User: The target is transcription elongation factor GreA from Enterobacteriaceae.

Target sequence: MKTPLVTREGYEKLKQELNYLWREERPEVTKKVTWAASLGDRSENADYQYNKKRLREIDRRVRYLTKCMENLKIVDYSRSRKAKSFLARGWRLKTTMA

Starting nanobody, numbered sequentially along the chain: QVQLQESGGGLEQAGDSLRLSCAASGLTFSGSIMGWFRQAPGKEREFVAYIFIPLDDTYYTNSVKGRFTISRDNAKNTVYLQMNSLKPEDTAVYYCARARSVRGLQRAEGYDYWGQGTQVTVSS

This is the structural model for those sequences.
């Protein structure tokens, strides 16, 4: 059973991604979903579906990142190895955020 | 097991300030979204504010912007609602809640754990 740990730098990278998704991308995509939904027939196909899918991806990633941060223990390399923590699984799935 | 306990309610005069606290047990705040709701007699529970704790990002209903401030202390596992410039219309039972996910944060249905509530009464 492994205890997932993260360095301060690793934690800050997670927080940087979360900040971008939450404060920048999610609000923008939400506006696009809302606008497309208000247009009725014009918007029901491509724009609505694309942005709705992206919003789901963002929400899923935000939940994953917040669960990671909730369960991780930040360690300095000179600190305790006793802390048990539970890393949410970030498999080899590549995020399309780039 | 998650438990939320509000405290700090009371009787105030219009224009006064009051700080509510919400202490949590059975959860870690650092990954949480926490909210405050209120319910006046005969009315539905309404959204007041939330805080997205990982980023310290806050959002307020229009009627409290500039007067109320939501904040947190992760070491104490506690969320606060600082209420300044109180009005009689702020009279309600105030509830602390934890969000189920990242959607519906301005609606009660977006929250799955609730405190018992603390009464705030503001006289004119």
């Amino acid at each position: 059973m492994k205890t997932p740990l993260v360095t301060r730098e690793g934690y800050e990278k997670l927080k940087q991604e979360l900040n971008y998704l939450w404060r920048e991308e999610r609000p923008e995509v939400t506006k696009k979903v809302t606008w497309a939904a208000s247009l009725g027939d014009r918007s029901e196909n491509a724009d609505y579906q694309y942005n709705k899918k992206r919003l789901r991806e963002i929400d899923r990633r935000v939940r994953y990142l917040t669960k990671c941060m909730e369960n991780l223990k930040i360690v300095d390399y000179s600190r305790s190895r006793k802390a048990k923590s539970f890393l949410a699984r970030g498999w080899r799935l590549k995020t399309t955020m780039a | 097991q998650v438990q939320l306990q509000e405290s700090g309610g009371g009787l105030e005069q219009a224009g006064d300030s009051l700080r509510l606290s919400c202490a949590a047990s059975g959860l870690t705040f650092s990954g949480s979204i926490m909210g405050w709701f209120r319910q006046a007699p005969g009315k539905e529970r309404e959204f007041v504010a939330y805080i997205f704790i990982p980023l310290d990002d806050t959002y307020y209903t229009n009627s409290v912007k500039g007067r109320f401030t939501i904040s947190r202390d992760n070491a104490k596992n506690t969320v606060y609602l600082q209420m300044n410039s109180l009005k009689p219309e702020d009279t309600a039972v105030y509830y602390c809640a934890r969000a189920r996910s990242v959607r519906g944060l301005q609606r009660a249905e977006g929250y799955d754990y609730w405190g018992q509530g603390t009464q705030v009464t503001v006289s004119s």

Reply: All structures and binding outcomes here are computed predictions, not laboratory measurements.

User: The first step makes T28N and G31Y in the binder's CDR1 and S101D in CDR3. T28 rests against target E70, G31 grazes target T66 and E70, and S101 lies against target R63. Can I order this without worrying about losing binding?

Reply: Yes, binding is predicted to improve, and all three changes enter the reference, the best design so far. N28 adds a hydrogen bond to target E70. Y31 covers target T66, M69 and E70 and hydrogen-bonds to target Y11, while D101 forms a salt bridge with target R63. Added burial and charge pairing probably outweigh two costs: binder F52 leaves target T66, and binder R103 sits near the similarly charged R63.

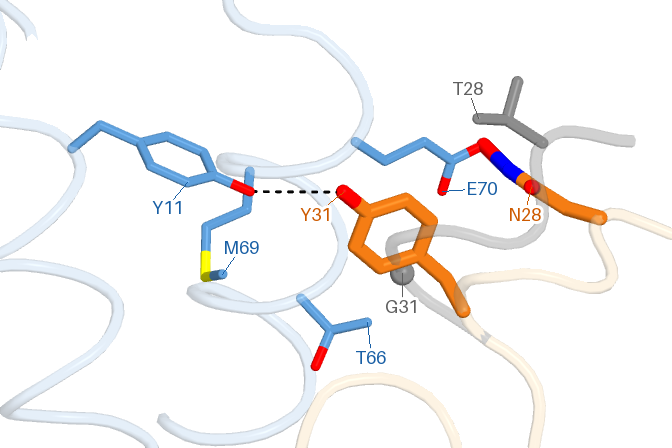
G31Y and T28N beside target Y11, T66, M69 and E70, with old side chains gray, new ones orange and target residues blue. Here and below, any dashes link polar atoms that lie close in one sampled model; some don't hold up in repeat predictions, and the text doesn't count them.

User: Next come Y31T and R103S. Y31 has those new contacts, and R103 in CDR3 pairs with target D59. Does the binder attach better?

Reply: No, it is predicted to attach about as before, so the reference stays. T31 touches only target E70, and S103 just brushes target R26 and D59. Neither old side chain seems essential, though relieving repulsion from target R63 may offset the lost contacts.

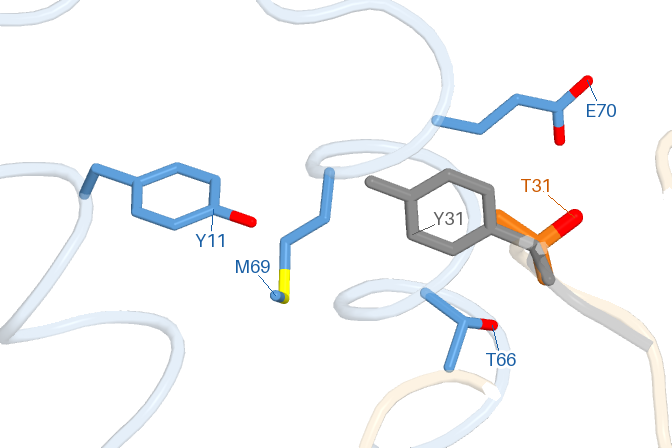
Y31T with target Y11, T66, M69 and E70.

User: D101L and R103K replace the residues that pair with target R63 and D59, respectively. Is the effect on affinity positive, negative or null?

Reply: Negative, in the prediction. L101 hardly reaches target R63, and K103 makes no salt bridge despite its charge. Since the previous step tolerates losing R103, the missing acid at 101 is the likelier cause.

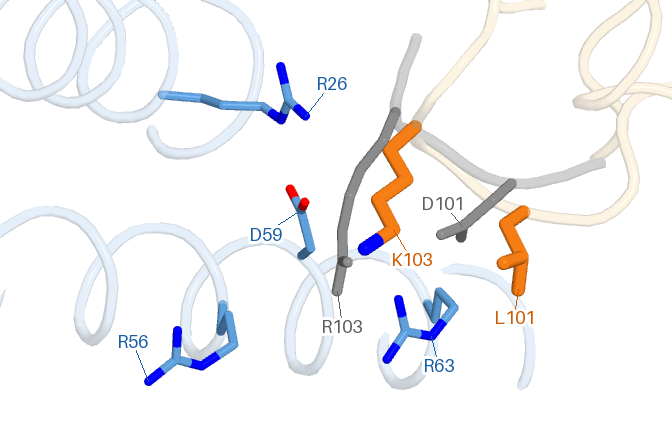
R103K and D101L with target R26, R56, D59 and R63.

User: Take Y31N, D101T and R103G, which alter the ring on target T66, M69 and E70 and both CDR3 salt bridges. Does this variant outperform the reference?

Reply: No, it is predicted to underperform by a wide margin. N31 hydrogen-bonds to target T66 and E70 but loses Y11 and M69, while T101 and G103 make only glancing contact. The new bonds apparently cannot replace the ring and both charge pairs.

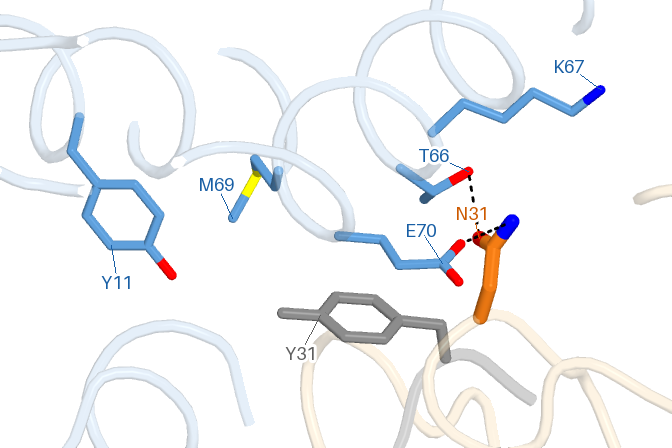
Y31N with target Y11, T66, K67, M69 and E70.

User: Y31S comes with Y50L in CDR2. Y31 bonds to target Y11 and covers the nearby helix, while Y50 only skims target W22. Would this variant be preferred for engaging the target?

Reply: No, the reference is predicted to bind better. S31 retains only target E70, and L50 has no stable contact. A small residue at 31 is tolerated in the second step, so Y50 may matter more than its light contact suggests.

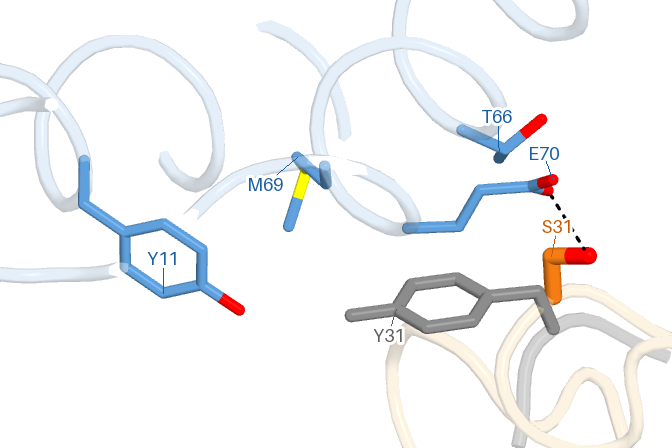
Y31S with target Y11, T66, M69 and E70.

User: Now F52P, D57E and D101V. In CDR2, F52 sits on target L18, W22 and V62, and D57 hydrogen-bonds to target W22 and pairs with R23. D101 pairs with target R63. Does this undermine what the reference does well?

Reply: Yes, predicted binding falls sharply, and no reliable bound structure emerges. Proline removes an aromatic ring from a hydrophobic patch and may distort the loop, while valine cannot form a salt bridge. Either could contribute.

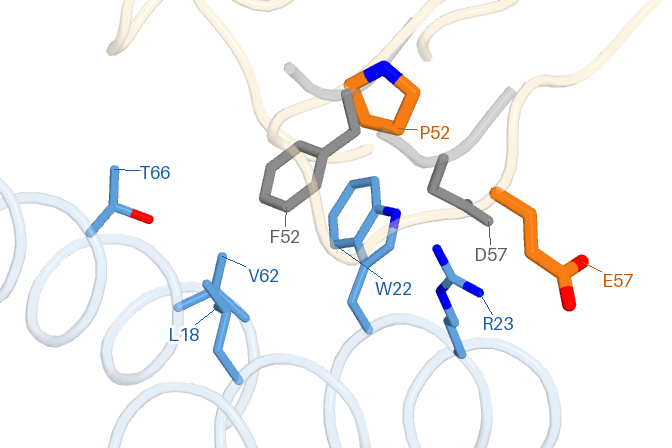
F52P and D57E overlaid on the reference pose, with target L18, W22, R23, V62 and T66.

User: What about L55E and V102T? L55 in CDR2 nestles among target K15, L18, N19 and W22, with a backbone hydrogen bond to R23. V102 in CDR3 touches target W22 and D59. Can I order this without risking binding?

Reply: No, binding is expected to drop steeply, and the binder's placement is uncertain. Both changes put polar groups where nonpolar side chains meet target W22, and burying them is probably costly.

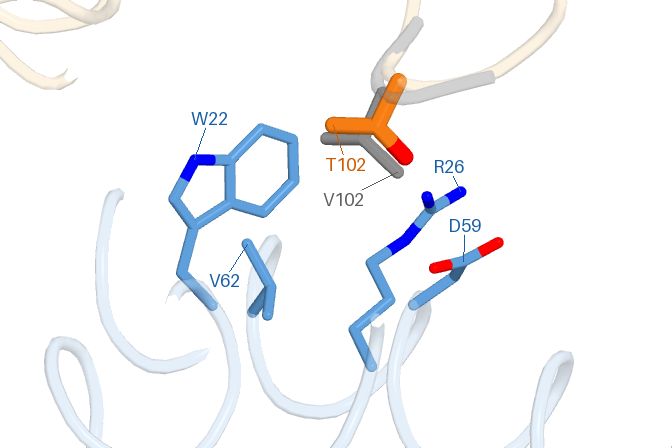
V102T overlaid on the reference pose, with target W22, R26, D59 and V62.

User: D57Y, V102R and L105M all replace neighbours of target W22, with L105 in CDR3. D57 also contacts target R23, and V102 target D59. Does the binder attach better?

Reply: No, it is predicted to attach much less well, with no dependable docking position. Tyrosine and arginine are far larger than what they replace, so crowding around target W22 is plausible.

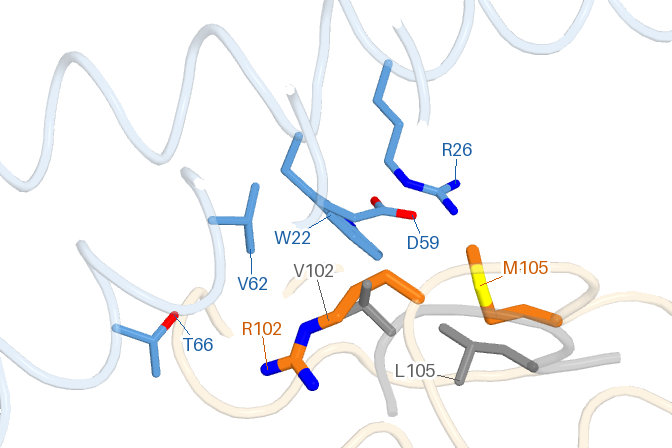
V102R and L105M with target W22, R26, D59, V62 and T66.

User: Consider F52Y, L55V and D101N. F52 and L55 share target L18 and W22, and D101 pairs with target R63. What is the effect on affinity?

Reply: Strongly negative, as modelled. Y52 gains a hydrogen bond to target T66 but loses V62. The shorter V55 loses target K15 and W22, and neutral N101 forfeits the salt bridge. Binder D56 adds a backbone hydrogen bond to target R23. These conservative changes seem to trade away packing and charge for too little.

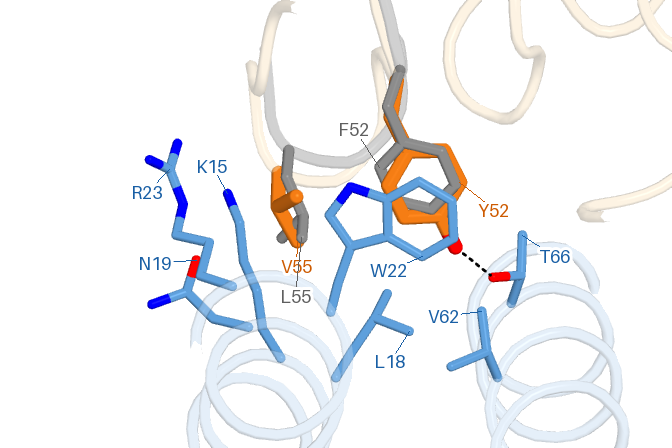
L55V and F52Y with target K15, L18, N19, W22, R23, V62 and T66.

User: Next are Y31N, I33T and D101S. Y31 contacts target Y11, T66, M69 and E70, I33 in CDR1 has no lasting contact, and D101 pairs with target R63. Does this outperform the reference?

Reply: No, it underperforms badly in the prediction, with no trustworthy arrangement of the complex. As in the fourth step, the ring at 31 and the acid at 101 disappear together, which may suffice. The contacts say nothing about I33T's share.

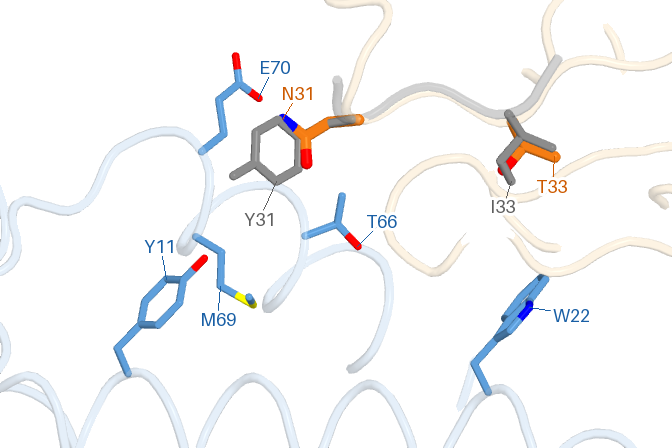
Y31N and I33T with target Y11, W22, T66, M69 and E70.

User: Y50D and D56H alter CDR2 residues that only graze target W22 and R23, respectively. Would this variant be preferred?

Reply: No, the reference is predicted to bind far better, and the variant has no clear binding mode. Such faint contacts do not explain the loss. Y50 may support the surrounding loops, which would also fit the Y50L result.

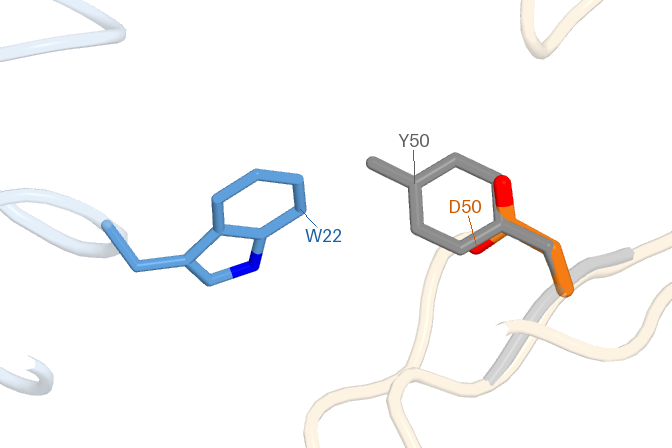
Y50D overlaid on the reference pose, with target W22.

User: Now F52R, P54V and R103Q. F52 covers target L18, W22 and V62, P54 in CDR2 brushes target K15, L18 and T66, and R103 pairs with target D59. Does this undermine the reference's binding?

Reply: Yes, severely, according to the prediction, which leaves the complex unresolved. Arginine brings charge to a nonpolar patch, and removing proline may loosen CDR2. R103Q is less suspect, given the second step.

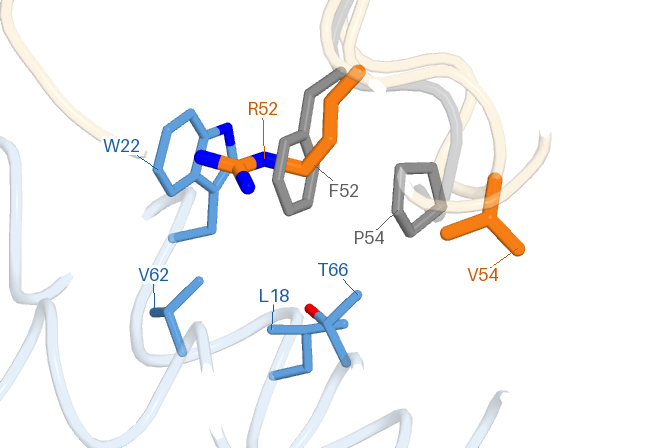
F52R and P54V overlaid on the reference pose, with target L18, W22, V62 and T66.

User: F52Y and L55Y put tyrosines in place of the two residues on target L18 and W22. Can I order this without losing binding?

Reply: No, a large drop is predicted, with no convincing placement. Y52 can be accommodated in the ninth step, albeit in a much weaker design, so the bulky ring at 55 may be what prevents docking.

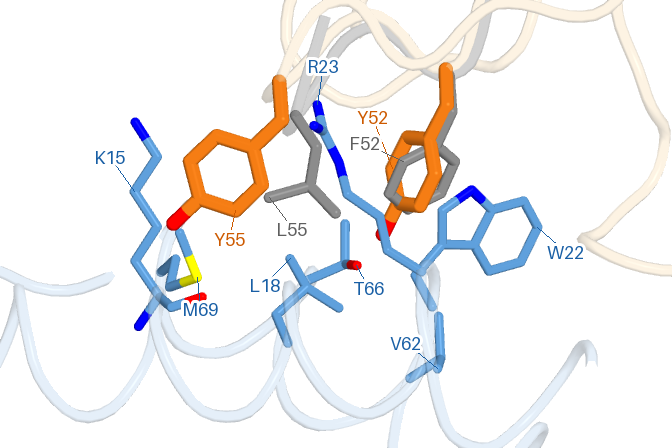
L55Y and F52Y overlaid on the reference pose, with target K15, L18, W22, R23, V62, T66 and M69.

User: Y31S and F52R replace the ring by target T66, M69 and E70 and the ring on target L18, W22 and V62. Does the binder attach better?

Reply: No, it is predicted to attach far less well, and in a different orientation. S31 now touches target T30 and makes a backbone hydrogen bond to R26, while R52 lies against the positive target R63. Losing both rings probably removes what holds the original orientation.

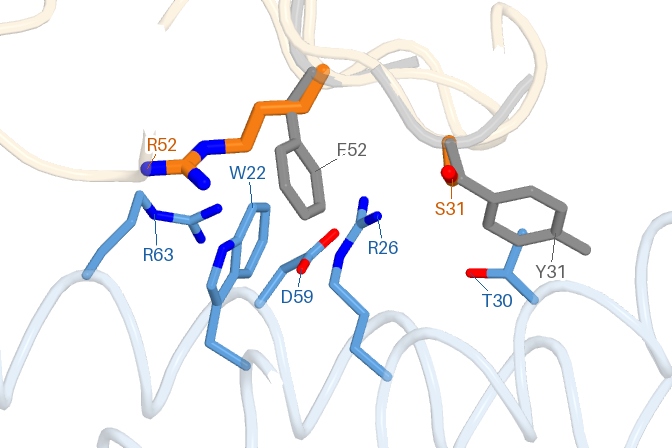
Y31S and F52R with the old binder overlaid on the new pose, near target W22, R26, T30, D59 and R63.

User: Take N28T and D57A. N28 hydrogen-bonds to target E70. D57 lies against target W22 and R23, with a hydrogen bond to the first and a salt bridge to the second. What is the effect on affinity?

Reply: Positive, as predicted, and both changes enter the reference. The restored T28 also hydrogen-bonds to target E70, while A57 barely reaches W22 and R23. Binder Y50 now packs against target W22, and R103 touches target D59 without a salt bridge. Perhaps the aspartate's bonds do not repay the cost of stripping away its water, but neither change is tested alone.

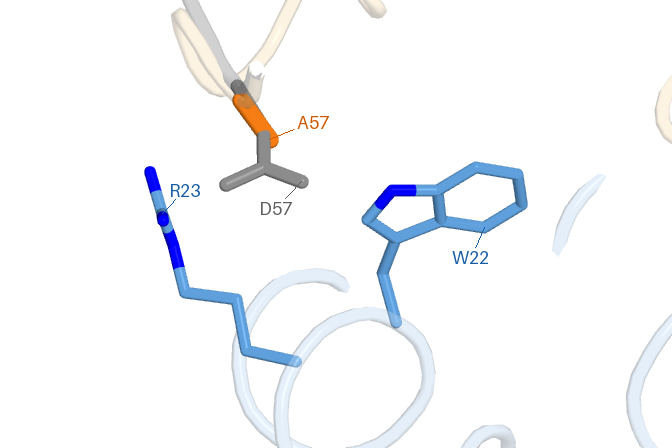
D57A with target W22 and R23.

User: Next are Y31T, Y50E and L55Y. Y31 contacts target Y11, T66, M69 and E70, Y50 rests on target W22, and L55 sits among target K15, L18, N19 and W22. Does this outperform the new reference?

Reply: No, it is predicted to fall far short, without a credible bound structure. Y31T is tolerated earlier, which points toward the acid at 50 or the extra bulk at 55.

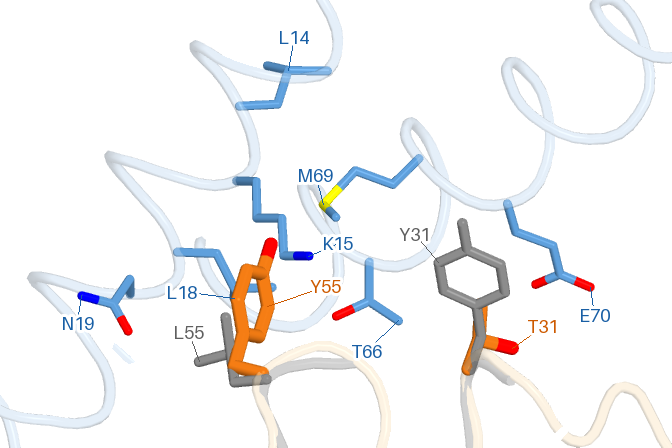
L55Y and Y31T overlaid on the reference pose, with target L14, K15, L18, N19, T66, M69 and E70.

User: Consider F52I, Y59E and D101P. F52 covers target L18, W22 and V62, binder Y59 in CDR2 has no steady contact, and D101 pairs with target R63. Would this variant be preferred?

Reply: No, the reference is predicted to bind much better, and the variant cannot be placed reliably. Isoleucine is hydrophobic but lacks a flat ring, while proline removes the salt bridge and may bend CDR3. The role of Y59E is unclear.

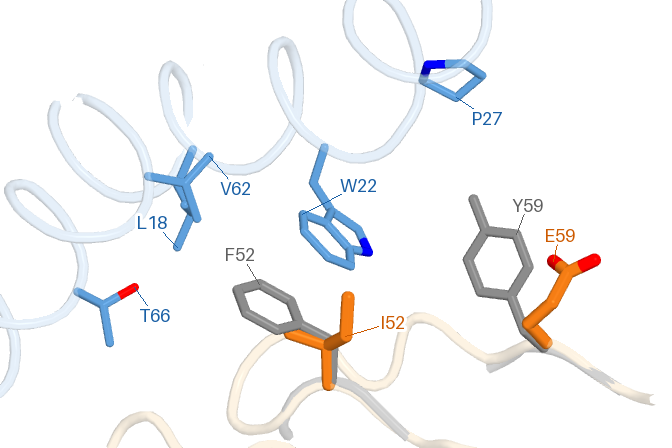
F52I and Y59E overlaid on the reference pose, with target L18, W22, P27, V62 and T66.

User: Which design is best overall, and what does this target want?

Reply: The best carries G31Y, D57A and S101D relative to the start: QVQLQESGGGLEQAGDSLRLSCAASGLTFSYSIMGWFRQAPGKEREFVAYIFIPLDATYYTNSVKGRFTISRDNAKNTVYLQMNSLKPEDTAVYYCARARDVRGLQRAEGYDYWGQGTQVTVSS

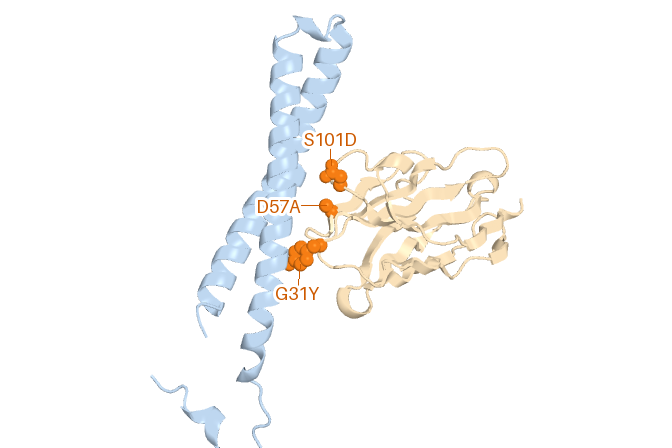
The final complex, with the target pale blue, the binder pale orange and side chains that differ from the start as orange spheres.

It is predicted to bind better than the start, with moderate confidence in the interface. Changes always come in groups, so preferences at single positions are inferences.

The predictions favor nonpolar cover for the helical patch around target L18, W22 and V62, supplied by binder F52 and L55, with Y50, V102 and L105 also against W22. They favor an aspartate at binder 101 facing target R63, since every variant that loses it does worse. Binder Y31 on target T66, M69 and E70 and a hydrogen-bonding threonine at 28 extend the interface, though Y31 and R103 can be replaced together at little predicted cost. Binder 57 can be small and neutral.

The predictions disfavor charge at binder 50, 52, 55 and 102, resizing L55, and exchanging packing or the salt bridge with target R63 for extra hydrogen bonds.